PduA is a shell protein of a bacterial microcompartment. The site considered here is a largely hydrophobic face of its beta sheet, bordered by charged residues and an adjoining loop.

Target sequence: MQQEALGMVETKGLTAAIEAADAMVKSANVMLVGYEKIGSGLVTVIVRGDVGAVKAATDAGAAAARNVGEVKAVHVIPRPHTDVEKILPKGISQ

The starting design is a helical minibinder of 65 residues: SKEEKAEMERIVEEELPAAKKAMKGWSKKEAREYLKYLAKEARENGMSPGGFRVMLRAYIAMLAQ

Co-folded model of the target and the binder:
Amino acid sequence: MQQEALGMVETKGLTAAIEAADAMVKSANVMLVGYEKIGSGLVTVIVRGDVGAVKAATDAGAAAARNVGEVKAVHVIPRPHTDVEKILPKGISQ
Amino acid sequence: SKEEKAEMERIVEEELPAAKKAMKGWSKKEAREYLKYLAKEARENGMSPGGFRVMLRAYIAMLAQ
Repeated sequence: MQQEALGMVETKGLTAAIEAADAMVKSANVMLVGYEKIGSGLVTVIVRGDVGAVKAATDAGAAAARNVGEVKAVHVIPRPHTDVEKILPKGISQ
Repeated sequence: SKEEKAEMERIVEEELPAAKKAMKGWSKKEAREYLKYLAKEARENGMSPGGFRVMLRAYIAMLAQ
């Protein structure tokens, strides 16, 4: 569980979010964490699973959502590993 | 936008205590920089500040498991 990634599709409107969520869970071995209406007509759908599955799910979810509405963002956060310290001292500050 | 960047940075500070607790072995400074990195990535991908807050909370909950 602690080695899982998160994937997100943010849509304009609930209809597109439902389509995204449906496609995400059908297209890859991911678990729906939830969805949330965040205001201004925006809805965010989040899944978790291994990074490969999450990437596949967010791609499929975004594609499905675009068929019925507008996708605002697609993002994947991999589980941090020992290499995070290499990112923090230099890459983030720069 | 500039307002969205500032809002995401405010969200980072709001969630930082929970993030630090979940990110055992990290200093407060290290946790803050990582959350700022996540905010930068989210902004570059077009994520709204509200979407970032939801995703960050889910991420911290996952780390806390």

Every structure and every effect on binding described here is computed, not measured.

The binder's third helix lies across the target's Leu6, Met8, Ile46 and Ile77, while the preceding loop hydrogen-bonds to the target's Glu10 and Lys72. Each variant mutates the best design so far and is compared with it.

## Variant 1: V54K, M55L, A58R

Together, V54K, M55L and A58R are strongly disfavored by the calculation. The binder's Val54 and Met55 originally cover the target's Ile46, which Ala58 just grazes. The variant cannot be placed reliably, perhaps because two new positive charges face hydrophobic surface.

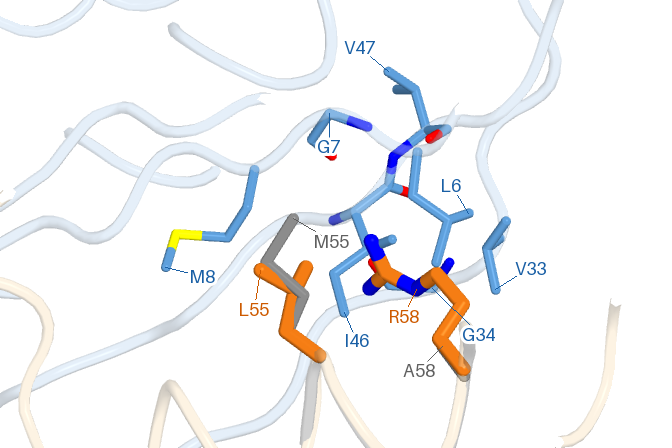
M55L and A58R overlaid on the earlier pose near the target's Leu6, Val33 and Ile46, with old side chains gray, new ones orange and target residues blue. In every panel, a dashed line is a polar contact in that particular model; the text follows the consensus of the predictions, so the two can differ.

## Variant 2: V54R

V54R alone ranks far lower. Valine rests against the target's Glu36 and Ile46, whereas arginine leaves the binding mode uncertain. Despite the nearby acid, this spot seems to suit a compact, nonpolar side chain.

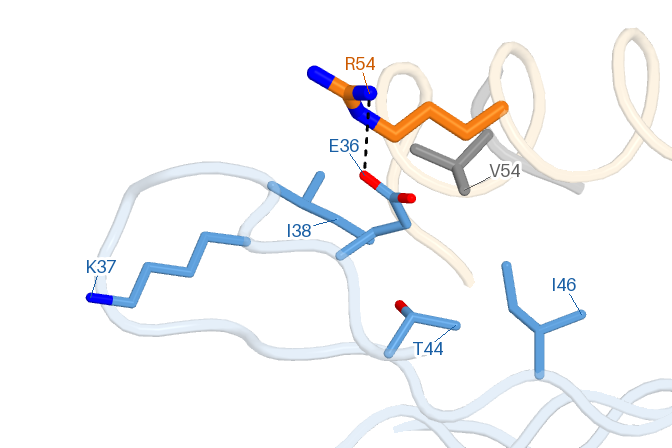
V54R beside the target's Glu36, Ile38 and Ile46.

## Variant 3: M47L

M47L leaves predicted affinity about unchanged. Leucine keeps methionine's contacts with the target's Met8 and His75 and adds Ala73, so either hydrophobic residue appears to serve. The mutation is not kept.

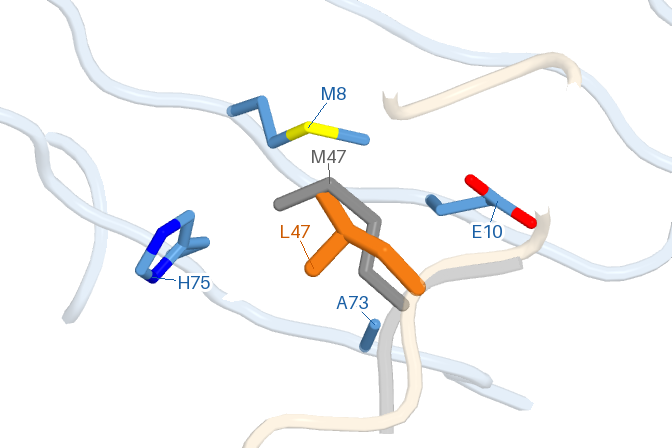
M47L with the target's Met8, Ala73 and His75.

## Variant 4: M62I, L63W

The pair M62I and L63W underperforms in silico. The binder's Met62 had reached the target's Glu4, Leu6, Arg48 and Arg79, and Leu63 had touched Arg79 and Pro80. Branching or extra bulk may fit poorly here, but no dependable structure emerges to show which.

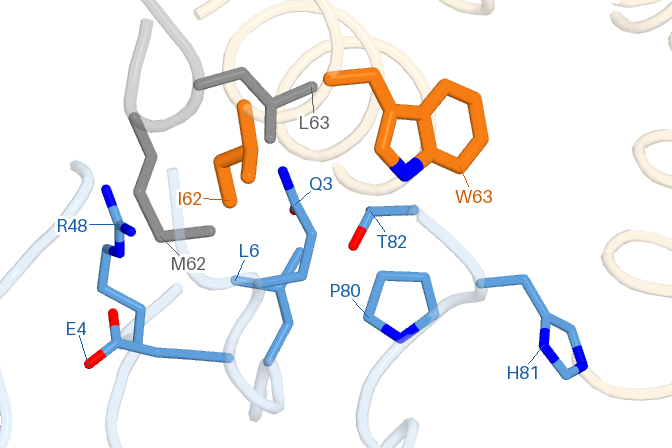
M62I and L63W near the target's Leu6, Arg48 and Pro80.

## Variant 5: Y34R, N45R

Y34R with N45R is expected to reduce affinity. The mutations remove a ring that lies against the target's Pro80 and an amide that hydrogen-bonds to its His75. The arginines' contacts are uncertain, and either loss could matter.

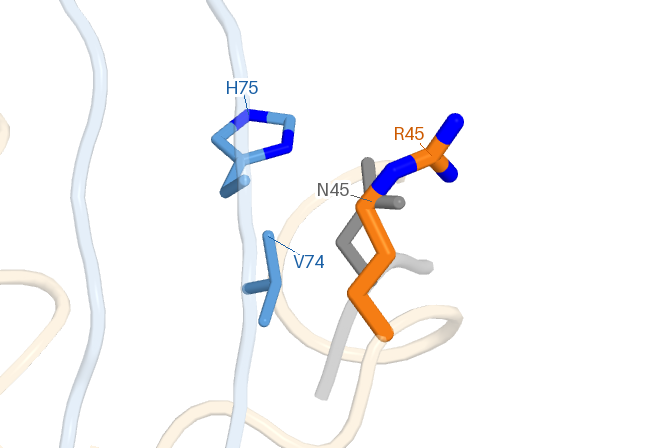
N45R beside the target's Val74 and His75.

## Variant 6: A42L, G46S, M62Q

Combining A42L, G46S and M62Q is computed to be unfavorable. Beforehand, the binder's Ala42 skims the target's His75, Gly46 bonds through its backbone to Lys72, and Met62 covers Leu6. With no trustworthy model of the new complex, the cause stays open.

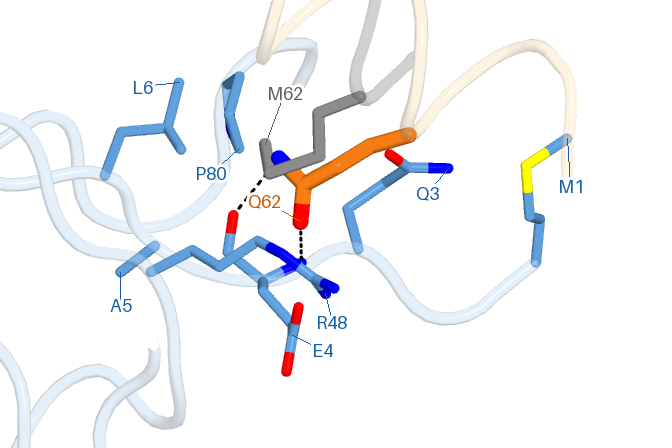
M62Q among the target's Glu4, Leu6 and Arg48.

## Variant 7: M47R

M47R ranks lower. Methionine's fit against the target's Met8 and His75 gives way to an ill-defined interface. Since leucine is tolerated, the position probably needs hydrophobic character.

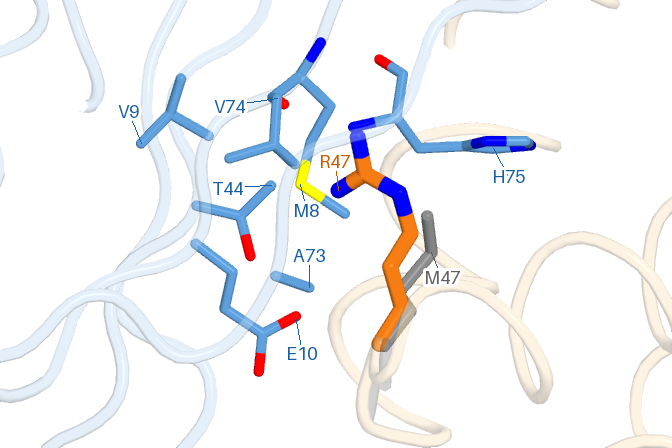
M47R overlaid on the earlier pose, near the target's Met8 and His75.

## Variant 8: M62K

The calculation disfavors M62K. Lysine would bring positive charge to where methionine meets the target's Leu6, Arg48 and Arg79. Repulsion is plausible, though the pose is too uncertain to tell. The starting design remains the best so far.

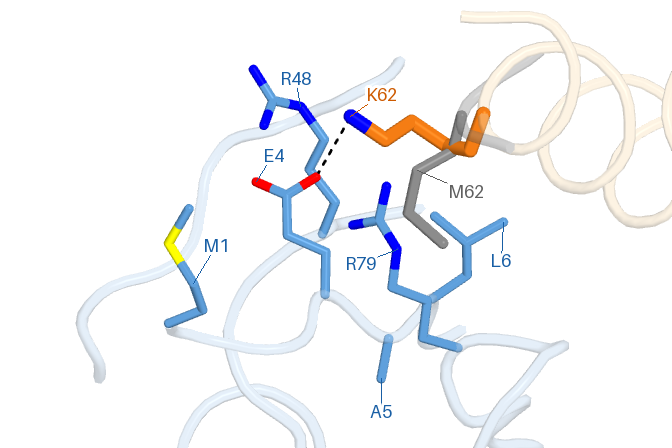
M62K with the target's Leu6, Arg48 and Arg79.

## Variant 9: G51S

G51S is expected to enhance affinity. Glycine hardly reaches the target, while serine hydrogen-bonds to the target's Glu10 and nestles against Thr44, which the binder's Val54 now also touches. The small hydroxyl seems to fill a gap while giving the carboxylate another partner. G51S is carried forward.

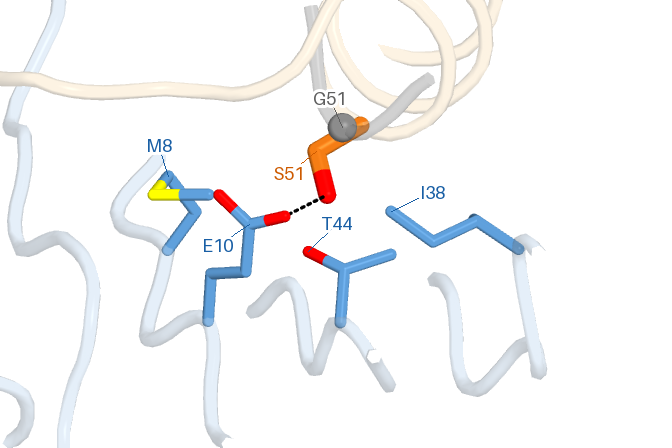
G51S beside the target's Glu10 and Thr44.

## Variant 10: L38F, L63V

L38F plus L63V underperforms in silico. Phenylalanine retains contact with the target's Ile77. The shorter valine keeps a backbone hydrogen bond to the target's Arg79 but loses leucine's packing against Arg79 and Pro80. That may explain the drop, although neither mutation is tested alone.

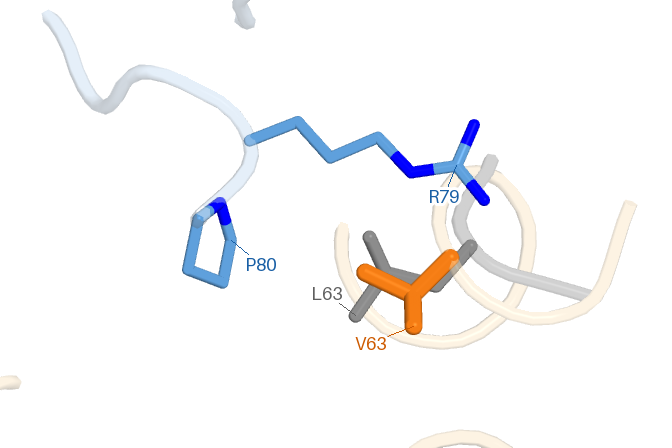
L63V next to the target's Arg79 and Pro80.

## Variant 11: A31V, K40E

A31V with K40E is favored by the calculation, and both are kept. Neither position touches the target consistently before or after, and the binder's Asn45 loses its packing against the target's His75. The contacts do not explain this gain.

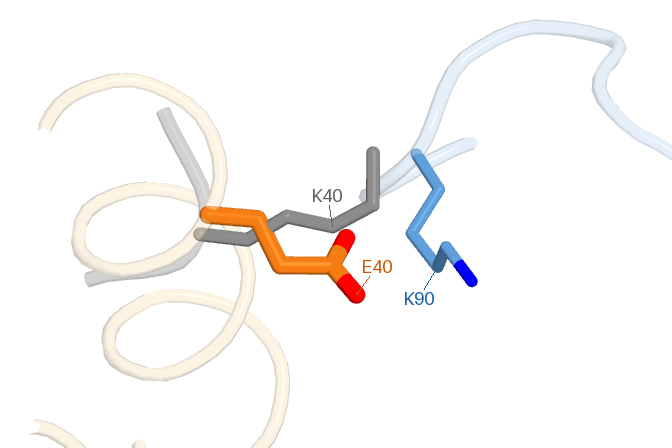
K40E and the target's Lys90.

## Variant 12: E44S, M55L

E44S and M55L together rank lower. Binder position 44 has no lasting contact in either form. At 55, leucine still meets the target's Leu6, Met8, Ile46 and Ile77, but misses Gly7 and His75. A new contact between the binder's Trp26 and the target's Val84 apparently does not compensate.

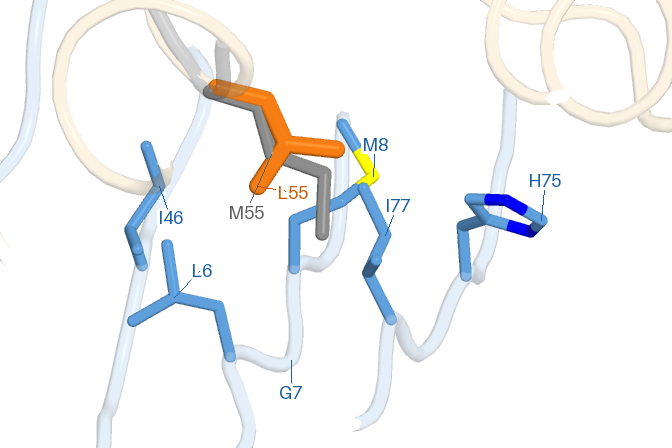
M55L among the target's Leu6, Met8, Ile46 and Ile77.

## Variant 13: M55L

On its own, M55L is computed to be unfavorable. Contacts with the target's Gly7 and His75 disappear again, suggesting that in this design the longer, flexible methionine covers the sheet better than branched leucine.

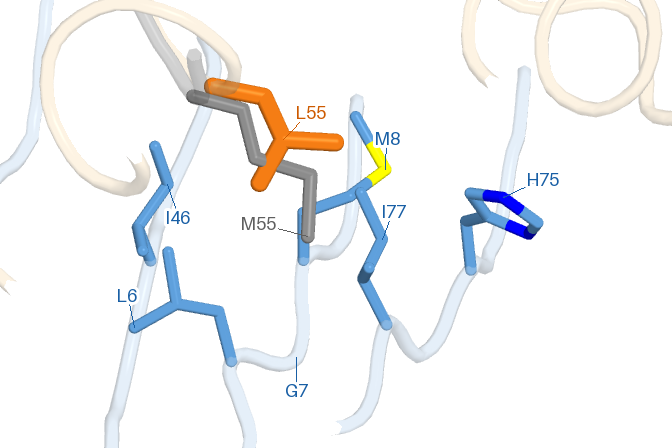
M55L with the target's Gly7, Met8 and His75.

## Variant 14: M8F, Y37H, M55L

The trio M8F, Y37H and M55L outperforms the best design so far in silico, and all three are carried forward. Binder position 8 stays off the interface, His37 gives up tyrosine's contact with the target's Pro89, and Leu55 shows the same reduced reach as before. These contacts do not account for the gain. Since M55L alone is disfavored, one or both of its companions probably help, perhaps through the binder's own fold.

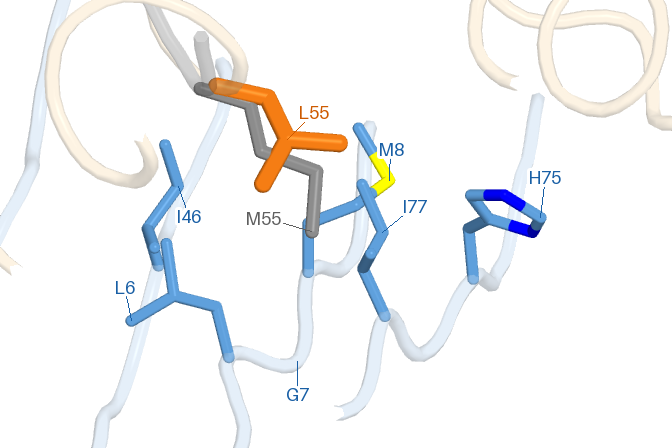
M55L against the target's Leu6, Ile46 and Ile77.

## Variant 15: E30Q, S51G, L55M

E30Q, joined by the reversions S51G and L55M, is expected to reduce affinity. Methionine regains the target's His75, but glycine forfeits the hydrogen bond to Glu10 and the close fit with Thr44. Binder position 30 has no stable contact either way. Losing serine is the likeliest cause, though it is not isolated here.

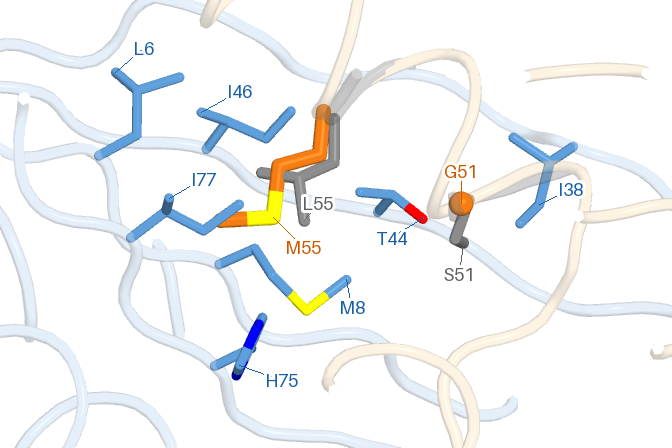
L55M and S51G near the target's Met8, Thr44 and His75.

## Variant 16: M62E

M62E ranks far lower. Glutamate forms a salt bridge with the target's Arg48, but sits near the like-charged Glu4 and loses methionine's contacts with Leu6 and Arg79. The binder's Tyr59 also lets go of the target's Pro78. With both lysine and glutamate disfavored, nonpolar packing appears to matter more here than charge pairing.

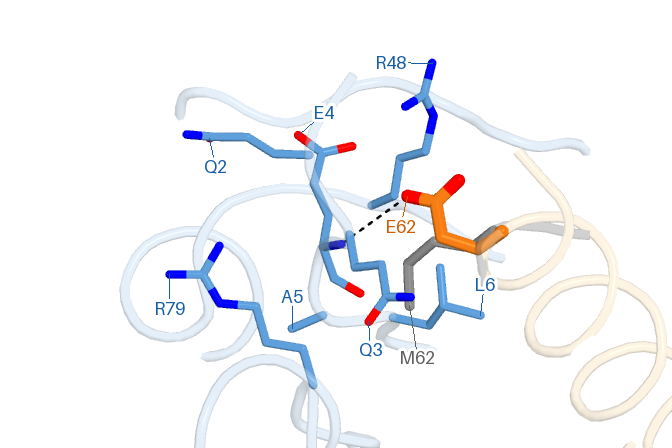
M62E among the target's Glu4, Leu6 and Arg48.

## Variant 17: S51A

S51A is computed to be strongly unfavorable. Alanine still touches the target's Glu10, but cannot hydrogen-bond to it and no longer reaches Thr44. The two side chains differ only by a hydroxyl, which points to that group as the source of serine's advantage.

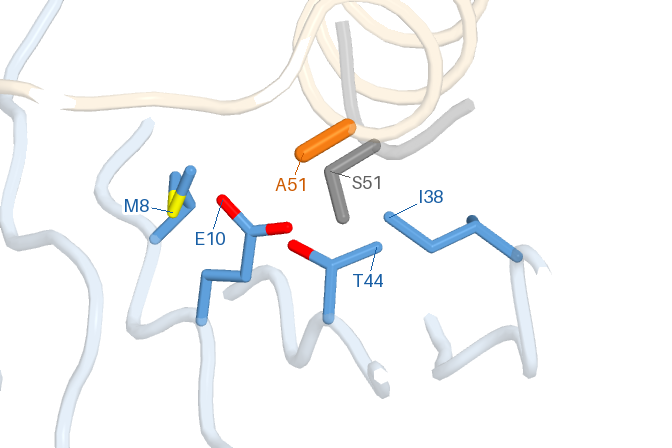
S51A beside the target's Glu10 and Thr44.

## Variant 18: W26L

W26L is expected to reduce affinity sharply. Tryptophan spans the target's Pro80 and Val84, whereas leucine reaches only Val84. The binder also loses Tyr34's contact with Pro80, Leu38's with Ile77 and Tyr59's hydrogen bond to the Pro78 backbone. The broad ring may brace this whole side of the interface.

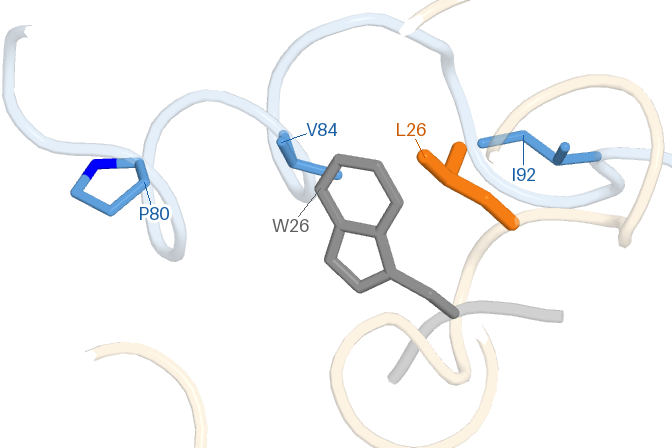
W26L with the target's Pro80, Val84 and Ile92.

## The final design

Variant 14 is the best overall and ranks far higher than the start. It carries M8F, A31V, Y37H, K40E, G51S and M55L.

Final sequence: SKEEKAEFERIVEEELPAAKKAMKGWSKKEVREYLKHLAEEARENGMSPGSFRVLLRAYIAMLAQ

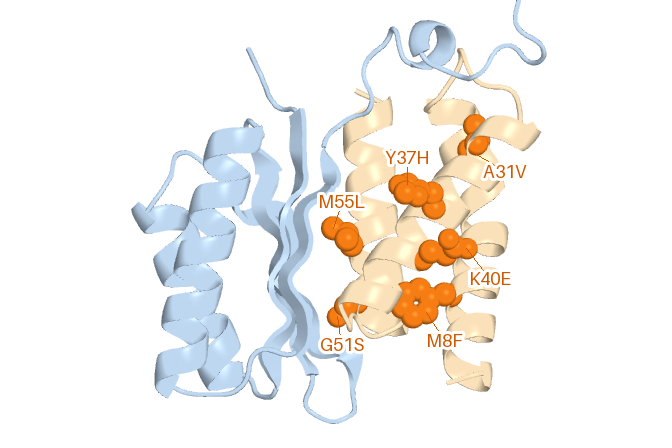
The final complex, with PduA pale blue, the binder pale orange and side chains that differ from the start as orange spheres.

## What PduA wants from a binder

The predictions favor a hydrophobic center over the target's Leu6, Met8, Ile46 and Ile77. The binder supplies it with methionine or leucine at 47, compact valine at 54, methionine at 62, and support from Leu38 and Tyr59. At 55, methionine is preferred in the direct comparison, although the final design carries leucine.

On one side, the calculation favors a small hydrogen-bond donor at binder position 51, where serine joins Ser48 in engaging the target's Glu10. On the other, it favors a large aromatic at 26 to span the target's Pro80 and Val84, with the binder's Tyr34 and Leu63 also resting on that proline.

The predictions argue against arginine at binder positions 47 and 54, either charge at 62, removing the hydroxyl at 51 and shrinking Trp26. Even beside a charged target residue, trading nonpolar packing for a possible salt bridge is disfavored at the positions tried.